# Sequential mutations in a minibinder against a Bys1 family protein

The target is a Bys1 family protein from Pseudocercospora, possibly shown here as a single domain.

Target sequence: MQLSKTAKLLLLTLAVSARASQVLVNNYCLEQHWITEINGTWNSNGTWALDSGVAYITPIVGKGNSLGITKQNTYWVEDTPKLILGYSTVDGELWWSVSSYDGEPYPPKHFNVTSPSGDSGNACGEAVGYEAKNHNCKDSKVTLTLNLCAETG

Starting minibinder, 63 residues, which serves as the first reference: QAKEMLKRASIAGKEGLVLFEEKGGKEAFKEELKEYLKNFVENNKLDEITEEDIDEVVEEAMQ

Backbone model:
Amino acid sequence: MQLSKTAKLLLLTLAVSARASQVLVNNYCLEQHWITEINGTWNSNGTWALDSGVAYITPIVGKGNSLGITKQNTYWVEDTPKLILGYSTVDGELWWSVSSYDGEPYPPKHFNVTSPSGDSGNACGEAVGYEAKNHNCKDSKVTLTLNLCAETG
Amino acid sequence: QAKEMLKRASIAGKEGLVLFEEKGGKEAFKEELKEYLKNFVENNKLDEITEEDIDEVVEEAMQ
Repeated sequence: MQLSKTAKLLLLTLAVSARASQVLVNNYCLEQHWITEINGTWNSNGTWALDSGVAYITPIVGKGNSLGITKQNTYWVEDTPKLILGYSTVDGELWWSVSSYDGEPYPPKHFNVTSPSGDSGNACGEAVGYEAKNHNCKDSKVTLTLNLCAETG
Repeated sequence: QAKEMLKRASIAGKEGLVLFEEKGGKEAFKEELKEYLKNFVENNKLDEITEEDIDEVVEEAMQ
């Protein structure tokens, strides 16, 4: 009995995909925002509208990834304030950070990053506002959630 | 302009390559960021960008 080309690909895909994490962005603001995704593995980028009340989800694959949030479709322009969520997976670990560039599109306590689907034994971390530190999460199946216009106490 | 895109890409890359500063040290991180930017320049067809331009924005991003 011989495995087909399709069956071999399916087996390899299952072995590779078992450890994916993902990013979820919730726009709880009253206005449309813009999300610029840069993928380091595929060397690609794109910018999408993110309407009020809408969520965006993308898998975390490899290293060198970021999501940039701006209030206008002008991510690449010097004067446009940017929220930047950077993230990478290497050897089953998630590394992430949140920062600003060219200004702050949101006041510090008007957004957060949480990991509500994180495994209870791992330091996946949270952020309220912009933080100058790198987070490490030793759980490979984490949803890293960016909540825009979400106040935290 | 291509140089402005390169500057923003260097910041996105620095933030996205989070782990290499923590795991491999500053020298290894700069090399990863440099490779990231070489790929960005190629994929976005920024033909006027030189290796020296890439080196410059890497140094600026690491400050």

Everything said below about structure and binding comes from computational prediction, and none of it has been measured in an experiment.

## Step 1: E32A/N44H

Both mutations fall on the binder's helix 2. In the reference, E32 forms a salt bridge with the target's K63, and N44 hydrogen-bonds the target's N45. Alanine removes the charge at position 32, while histidine puts a larger ring at position 44.

Carrying E32A/N44H, the binder is, in relation to the reference, predicted to be severely impaired in binding. The model no longer settles on a reliable placement for it, so no new contacts can be described. Losing the negative charge opposite K63 is a plausible cause, but the pair does not show which mutation matters. The reference stays.

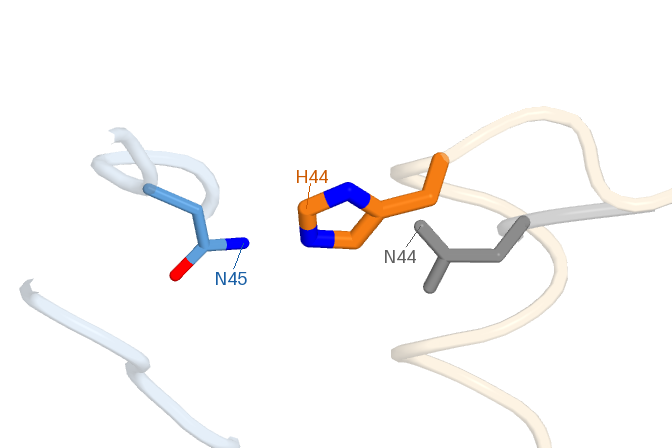
Close-up of N44H, with the old side chain in gray, the new one in orange and the target's N45 in blue. Dashes in these pictures mark polar contacts in a single prediction; the description keeps to bonds found in a majority of the models.

## Step 2: A9M

A9 sits on the binder's helix 1 and makes only slight contact with the target's W76. Methionine keeps the position nonpolar but is much longer.

A9M vs. the reference (predicted binding): a large advantage to the reference, which is retained. The variant has no dependable predicted pose. Since the nonpolar character is kept, the added size is the likelier problem, which suggests that there is little spare room here.

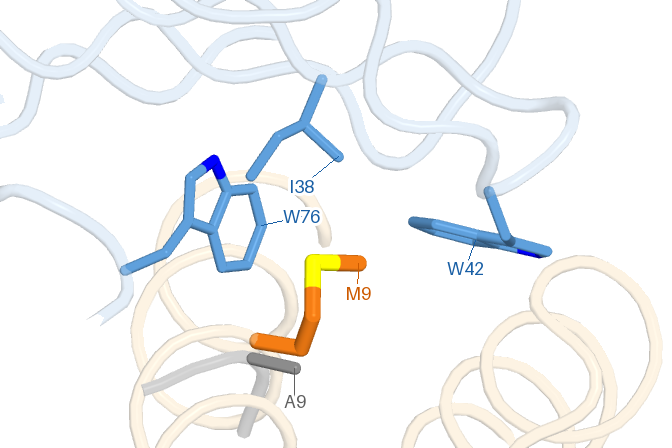
Close-up of A9M with the target's I38, W42 and W76.

## Step 3: E32H

This mutation returns to position 32 alone. The reference has glutamate there, paired with the target's K63. Histidine is polar and can hydrogen-bond, but it does not supply a negative charge.

The E32H variant, set against the reference, is predicted to be a much weaker binder of the target. The model gives no trustworthy interface for it. The likely reason is the lost charge pairing with K63, and the reference is unchanged.

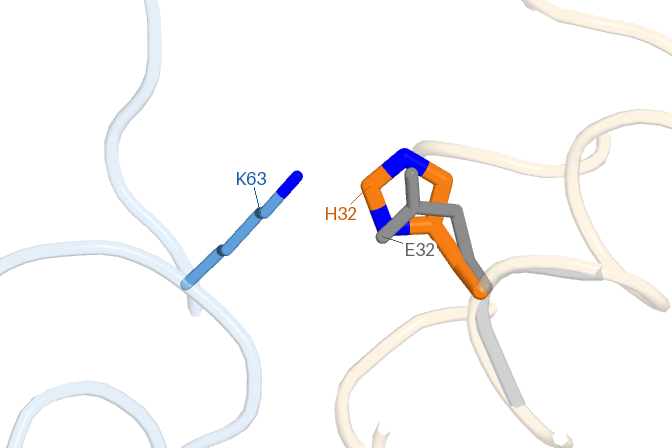
Close-up of E32H, laid onto the earlier design's pose, with the target's K63.

## Step 4: E32N

Asparagine replaces the same glutamate. It is polar and somewhat shorter, and it carries no charge, so the salt bridge with the target's K63 cannot form.

E32N: a far worse binder, according to the prediction. Again the complex is not placed with confidence, and the reference carries on. Histidine and asparagine are both polar, yet neither substitutes for glutamate, which fits the inference that charge, and not polarity alone, is what K63 calls for.

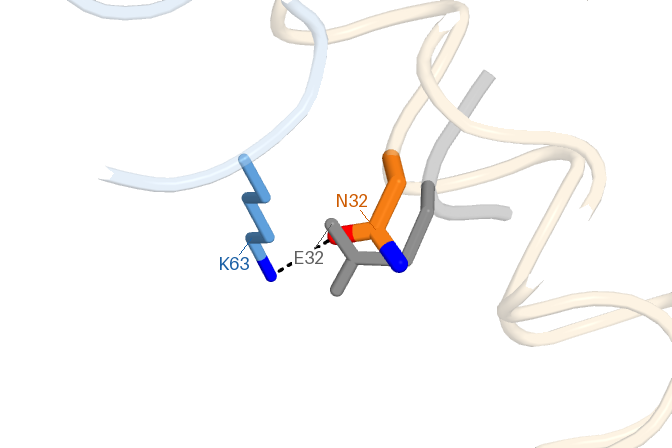
Close-up of E32N with the target's K63.

## Step 5: E22D

E22, on helix 1, lies against the target's W95 and N134 and hydrogen-bonds N134. Aspartate has the same charge on a shorter side chain.

Carrying E22D, the binder is, in relation to the reference, predicted to be about unchanged in binding, and the reference is kept. D22 loses its contact with N134 and only grazes W95, probably because it is shorter. Elsewhere, the binder's N43 gains contact with the target's W42. The hydrogen bond to N134 therefore does not appear decisive.

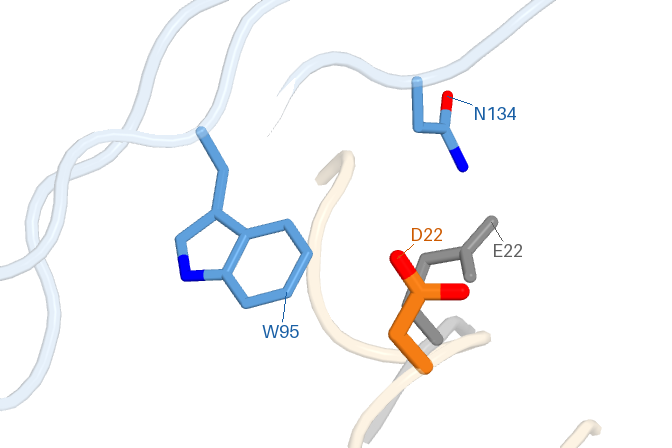
Close-up of E22D with the target's W95 and N134.

## Step 6: R8E/L19A

Both positions are on helix 1. R8 lies along the target's W76 and E78, hydrogen-bonds the backbone of E78 and forms a salt bridge with D102, although the target's K82, of like charge, is also near. L19 makes nonpolar contact with the target's V90 and W95. The mutations reverse the charge at position 8 and shorten the side chain at position 19.

R8E/L19A vs. the reference (predicted binding): a large advantage to the reference, which remains in place. No confident pose survives to show new contacts. A negative residue facing E78 and D102 would be expected to be repelled, but the pair leaves the share of each mutation open.

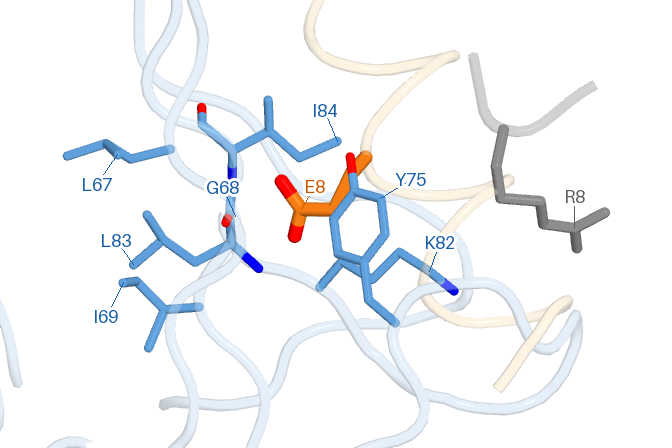
Close-up of R8E, laid onto the earlier design's pose, with target residues including Y75, K82 and I84.

## Step 7: L17H/F40V

L17, on helix 1, rests on the target's K63 and G64. F40, on helix 2, sits against the target's W76. Histidine makes the first position more polar, and valine replaces the second position's aromatic ring with a small nonpolar group.

The L17H/F40V variant, set against the reference, is predicted to be a much weaker binder of the target. Its placement is unreliable, and the reference holds. Both mutations reduce nonpolar surface, which may explain the loss, though their effects cannot be separated.

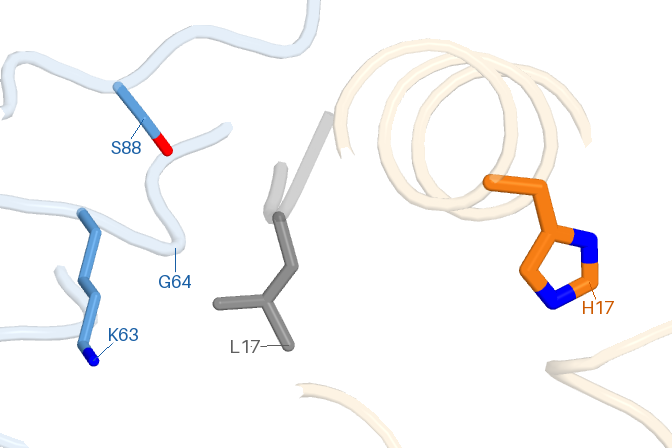
Close-up of L17H, laid onto the earlier design's pose, with the target's K63, G64 and S88.

## Step 8: L19A/Y36W

L19 contacts the target's V90 and W95. Y36, on helix 2, has only light contact with the target's I38, G40 and G64. Alanine trims the first side chain, and tryptophan enlarges the second.

L19A/Y36W: a better binder, according to the prediction, and the new reference. A19 keeps its contact with W95 but loses V90. W36 now lies firmly against I38 and hydrogen-bonds the backbone of G64, while R8 loses its hydrogen bond to the backbone of E78. The larger aromatic side chain is a reasonable source of the gain, but neither mutation is tested alone.

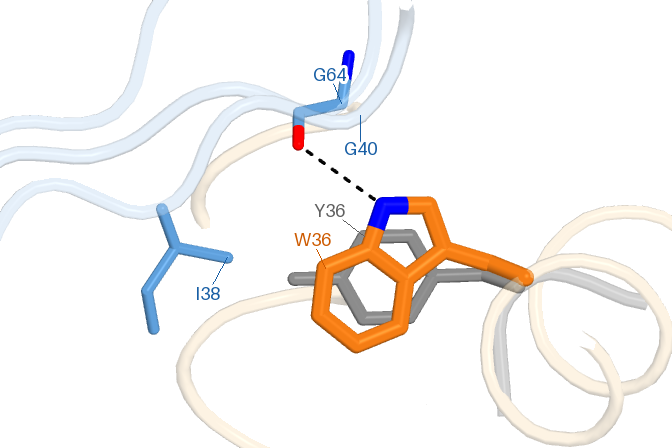
Close-up of Y36W with the target's I38, G40 and G64.

## Step 9: N43V

The binder's N43, on helix 2, touches the target's own N43. Valine exchanges the polar amide for a nonpolar side chain.

Carrying N43V, the binder is, in relation to the reference, predicted to be about unchanged in binding, so the reference is not replaced. V43 still touches the target's N43. R8 regains its hydrogen bond to the backbone of E78 and adds contact with K82, without a clear net benefit. The position seems not to depend on a polar side chain.

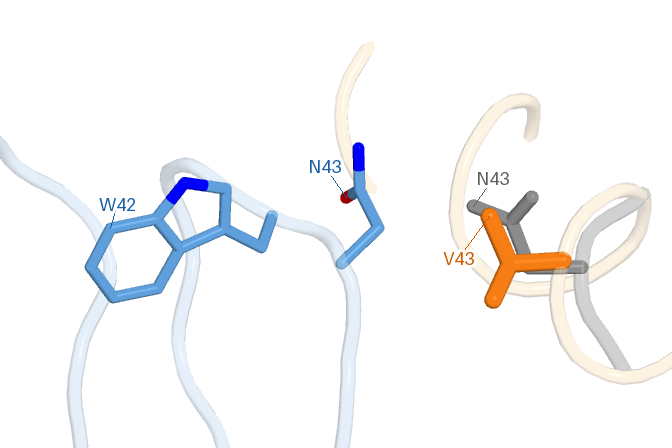
Close-up of N43V with the target's W42 and N43.

## Step 10: I11K/V18I

On helix 1, I11 makes nonpolar contact with the target's Y101, and V18 nestles among W95, W96 and N134. Lysine brings a positive charge to position 11, and isoleucine adds a little bulk at position 18.

I11K/V18I vs. the reference (predicted binding): an advantage to the reference, which is kept. K11 touches both I84 and Y101, and I18 retains all three of V18's partners. The contacts therefore do not explain the loss, and the pair does not assign it to either position.

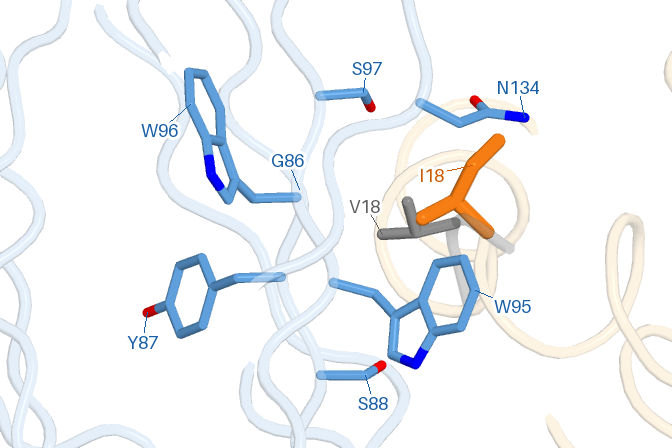
Close-up of V18I with target residues including W95, W96 and N134.

## Step 11: R8K/F40N

In the current reference, R8 touches the target's W76, E78 and Y101 and forms a salt bridge with D102, with K82 still close by. F40 lies against W76. Lysine preserves the positive charge at position 8, while asparagine replaces an aromatic side chain with a polar one.

The R8K/F40N variant, set against the reference, is predicted to be a much weaker binder of the target. The model offers no confident pose, and the reference persists. Losing the ring beside W76 may contribute, but a role for R8K cannot be excluded.

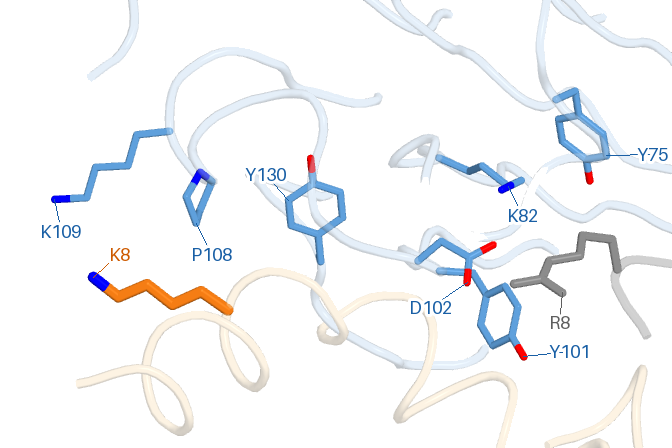
Close-up of R8K, laid onto the earlier design's pose, with target residues including K82, Y101 and D102.

## Step 12: R8I/G16V

R8 has the same contacts as in the previous step. G16, also on helix 1, interacts through its backbone, which hydrogen-bonds the backbone of the target's G64 and also bonds to S88. Isoleucine removes the charge at position 8, and valine adds a side chain at position 16.

R8I/G16V: a far worse binder, according to the prediction. The interface is not reliably placed, and the reference stands. Loss of the charge facing D102 and added bulk at the glycine are both plausible causes that this pair cannot tell apart.

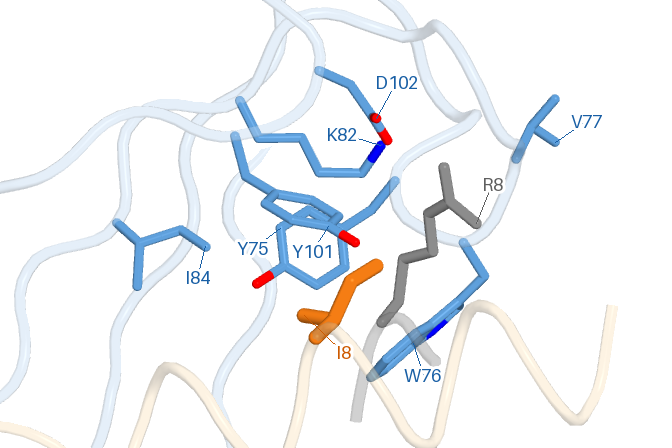
Close-up of R8I with target residues including W76, K82, Y101 and D102.

## Step 13: F20L

F20, on helix 1, makes marginal contact with the target's K63. Leucine remains nonpolar but lacks the aromatic ring.

Carrying F20L, the binder is, in relation to the reference, predicted to be about unchanged in binding, and the reference is retained. L20 contacts V90 instead. Meanwhile R8 loses contact with Y101, and E15 loses its hydrogen bond to S97. These shifts may offset one another, and an aromatic ring does not seem necessary here.

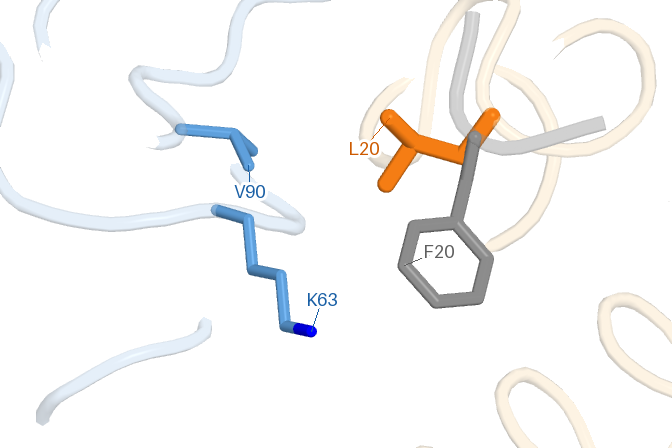
Close-up of F20L with the target's K63 and V90.

## Step 14: E4S

E4, near the start of helix 1, sits close to the target's E78, which has the same negative charge. Serine is small, polar and uncharged.

E4S vs. the reference (predicted binding): an advantage to the variant, which becomes the new reference. S4 hydrogen-bonds the backbone of W76. R8 also gains contact with K82 and exchanges its looser contact with Y101 for a hydrogen bond. Relief of the repulsion from E78 probably helps, together with the new hydrogen bond.

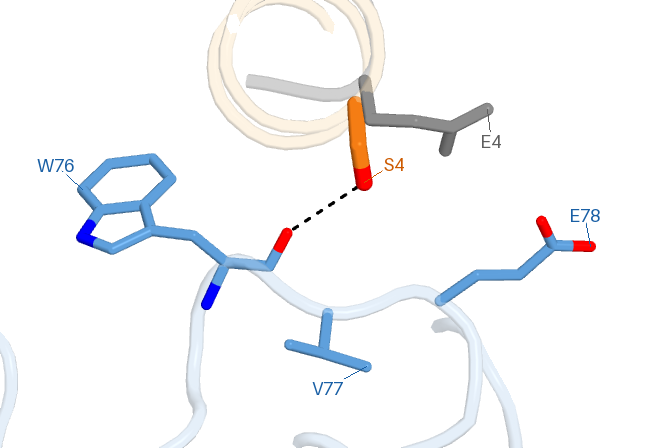
Close-up of E4S with the target's W76, V77 and E78.

## Step 15: S4K

S4 now hydrogen-bonds the backbone of the target's W76. Lysine is much longer and positively charged, with the negative E78 nearby.

The S4K variant, set against the reference, is predicted to be a weaker binder of the target, and the reference is kept. K4 only skims W76 and V77, with no salt bridge to E78. R8 loses its contact with K82 and its hydrogen bond to Y101. Loss of serine's hydrogen bond is a likely part of the cost.

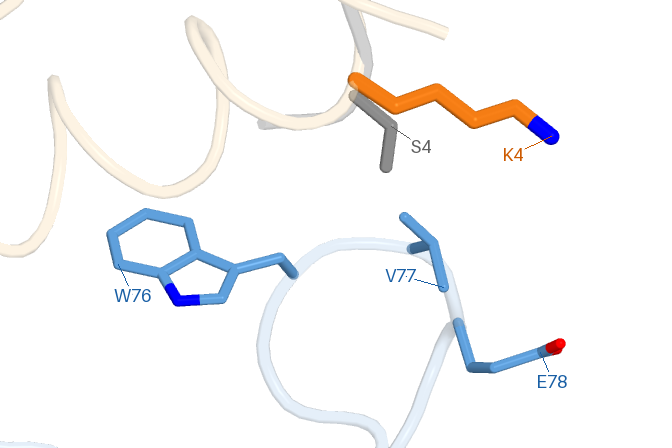
Close-up of S4K with the target's W76, V77 and E78.

## Step 16: R8E/F40R

R8 contacts the target's W76, E78 and K82, hydrogen-bonds Y101 and forms a salt bridge with D102. F40 rests against W76. Glutamate reverses the charge at position 8, and arginine replaces the aromatic ring at position 40 with a charged chain.

R8E/F40R: a far worse binder, according to the prediction. No dependable pose remains, and the reference continues. Repulsion between E8 and the target's acidic residues fits this result, but the change at position 40 may matter as well.

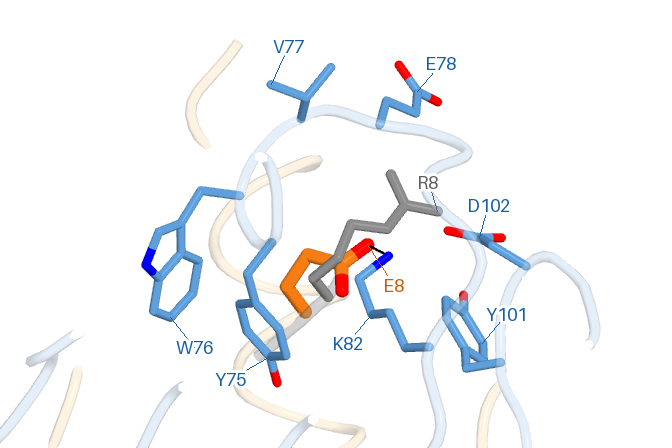
Close-up of R8E with target residues including W76, E78, K82, Y101 and D102.

## Step 17: A12H

A12, on helix 1, lightly touches the target's I38, S66 and Y75. Histidine is larger, polar and able to hydrogen-bond.

Carrying A12H, the binder is, in relation to the reference, predicted to be severely impaired in binding, so the reference is unchanged. Yet H12 contacts I38, S66, Y75 and I84 and hydrogen-bonds both S66 and Y75. R8 trades its hydrogen bond to Y101 for looser contact. The contacts do not explain so large a loss; they show only that more of them need not mean stronger predicted binding.

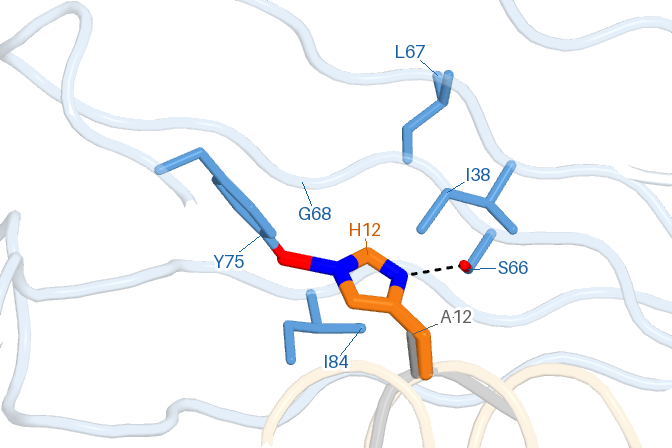
Close-up of A12H with target residues including I38, S66, Y75 and I84.

## Final design

The best design overall is the reference set in step 14, which carries E4S, L19A and Y36W. It is predicted to bind far better than the starting design.

Final sequence: QAKSMLKRASIAGKEGLVAFEEKGGKEAFKEELKEWLKNFVENNKLDEITEEDIDEVVEEAMQ

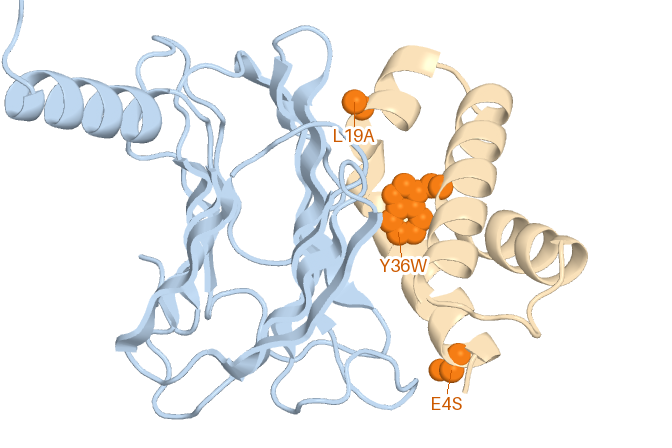
The whole final complex, with the target in pale blue, the binder in pale orange and the side chains that differ from the start as orange spheres.

## What this target wants from a binder

The predictions favor two helices that match the target's charges and cover its aromatic surface. The clearest requirement is a negative side chain at position 32, opposite the target's K63: histidine and asparagine each fail there alone, and alanine fails in a pair. Position 4 favors a small polar residue that can reach the backbone of W76, with serine predicted to be better than glutamate or lysine.

Arginine at position 8 links W76, E78, Y101 and D102. Glutamate, lysine and isoleucine all accompany large predicted losses there, but always beside a second mutation, so the preference is strong without being isolated. The same caution applies to phenylalanine at position 40, against W76, where valine, asparagine and arginine were tried only in pairs. Leucine at 17 and glycine at 16 also look worth keeping, each on the evidence of one paired change.

Tryptophan at position 36, resting on I38 and bonding to the backbone of G64, is favored together with alanine at 19; their separate contributions are unknown. Positions 9 and 12 favor alanine, and larger side chains are best avoided there, even ones that add contacts. Positions 20, 22 and 43 are more forgiving of the single changes tried. At 11 and 18, the original nonpolar pair is favored over lysine with isoleucine, though which change does the harm remains unresolved.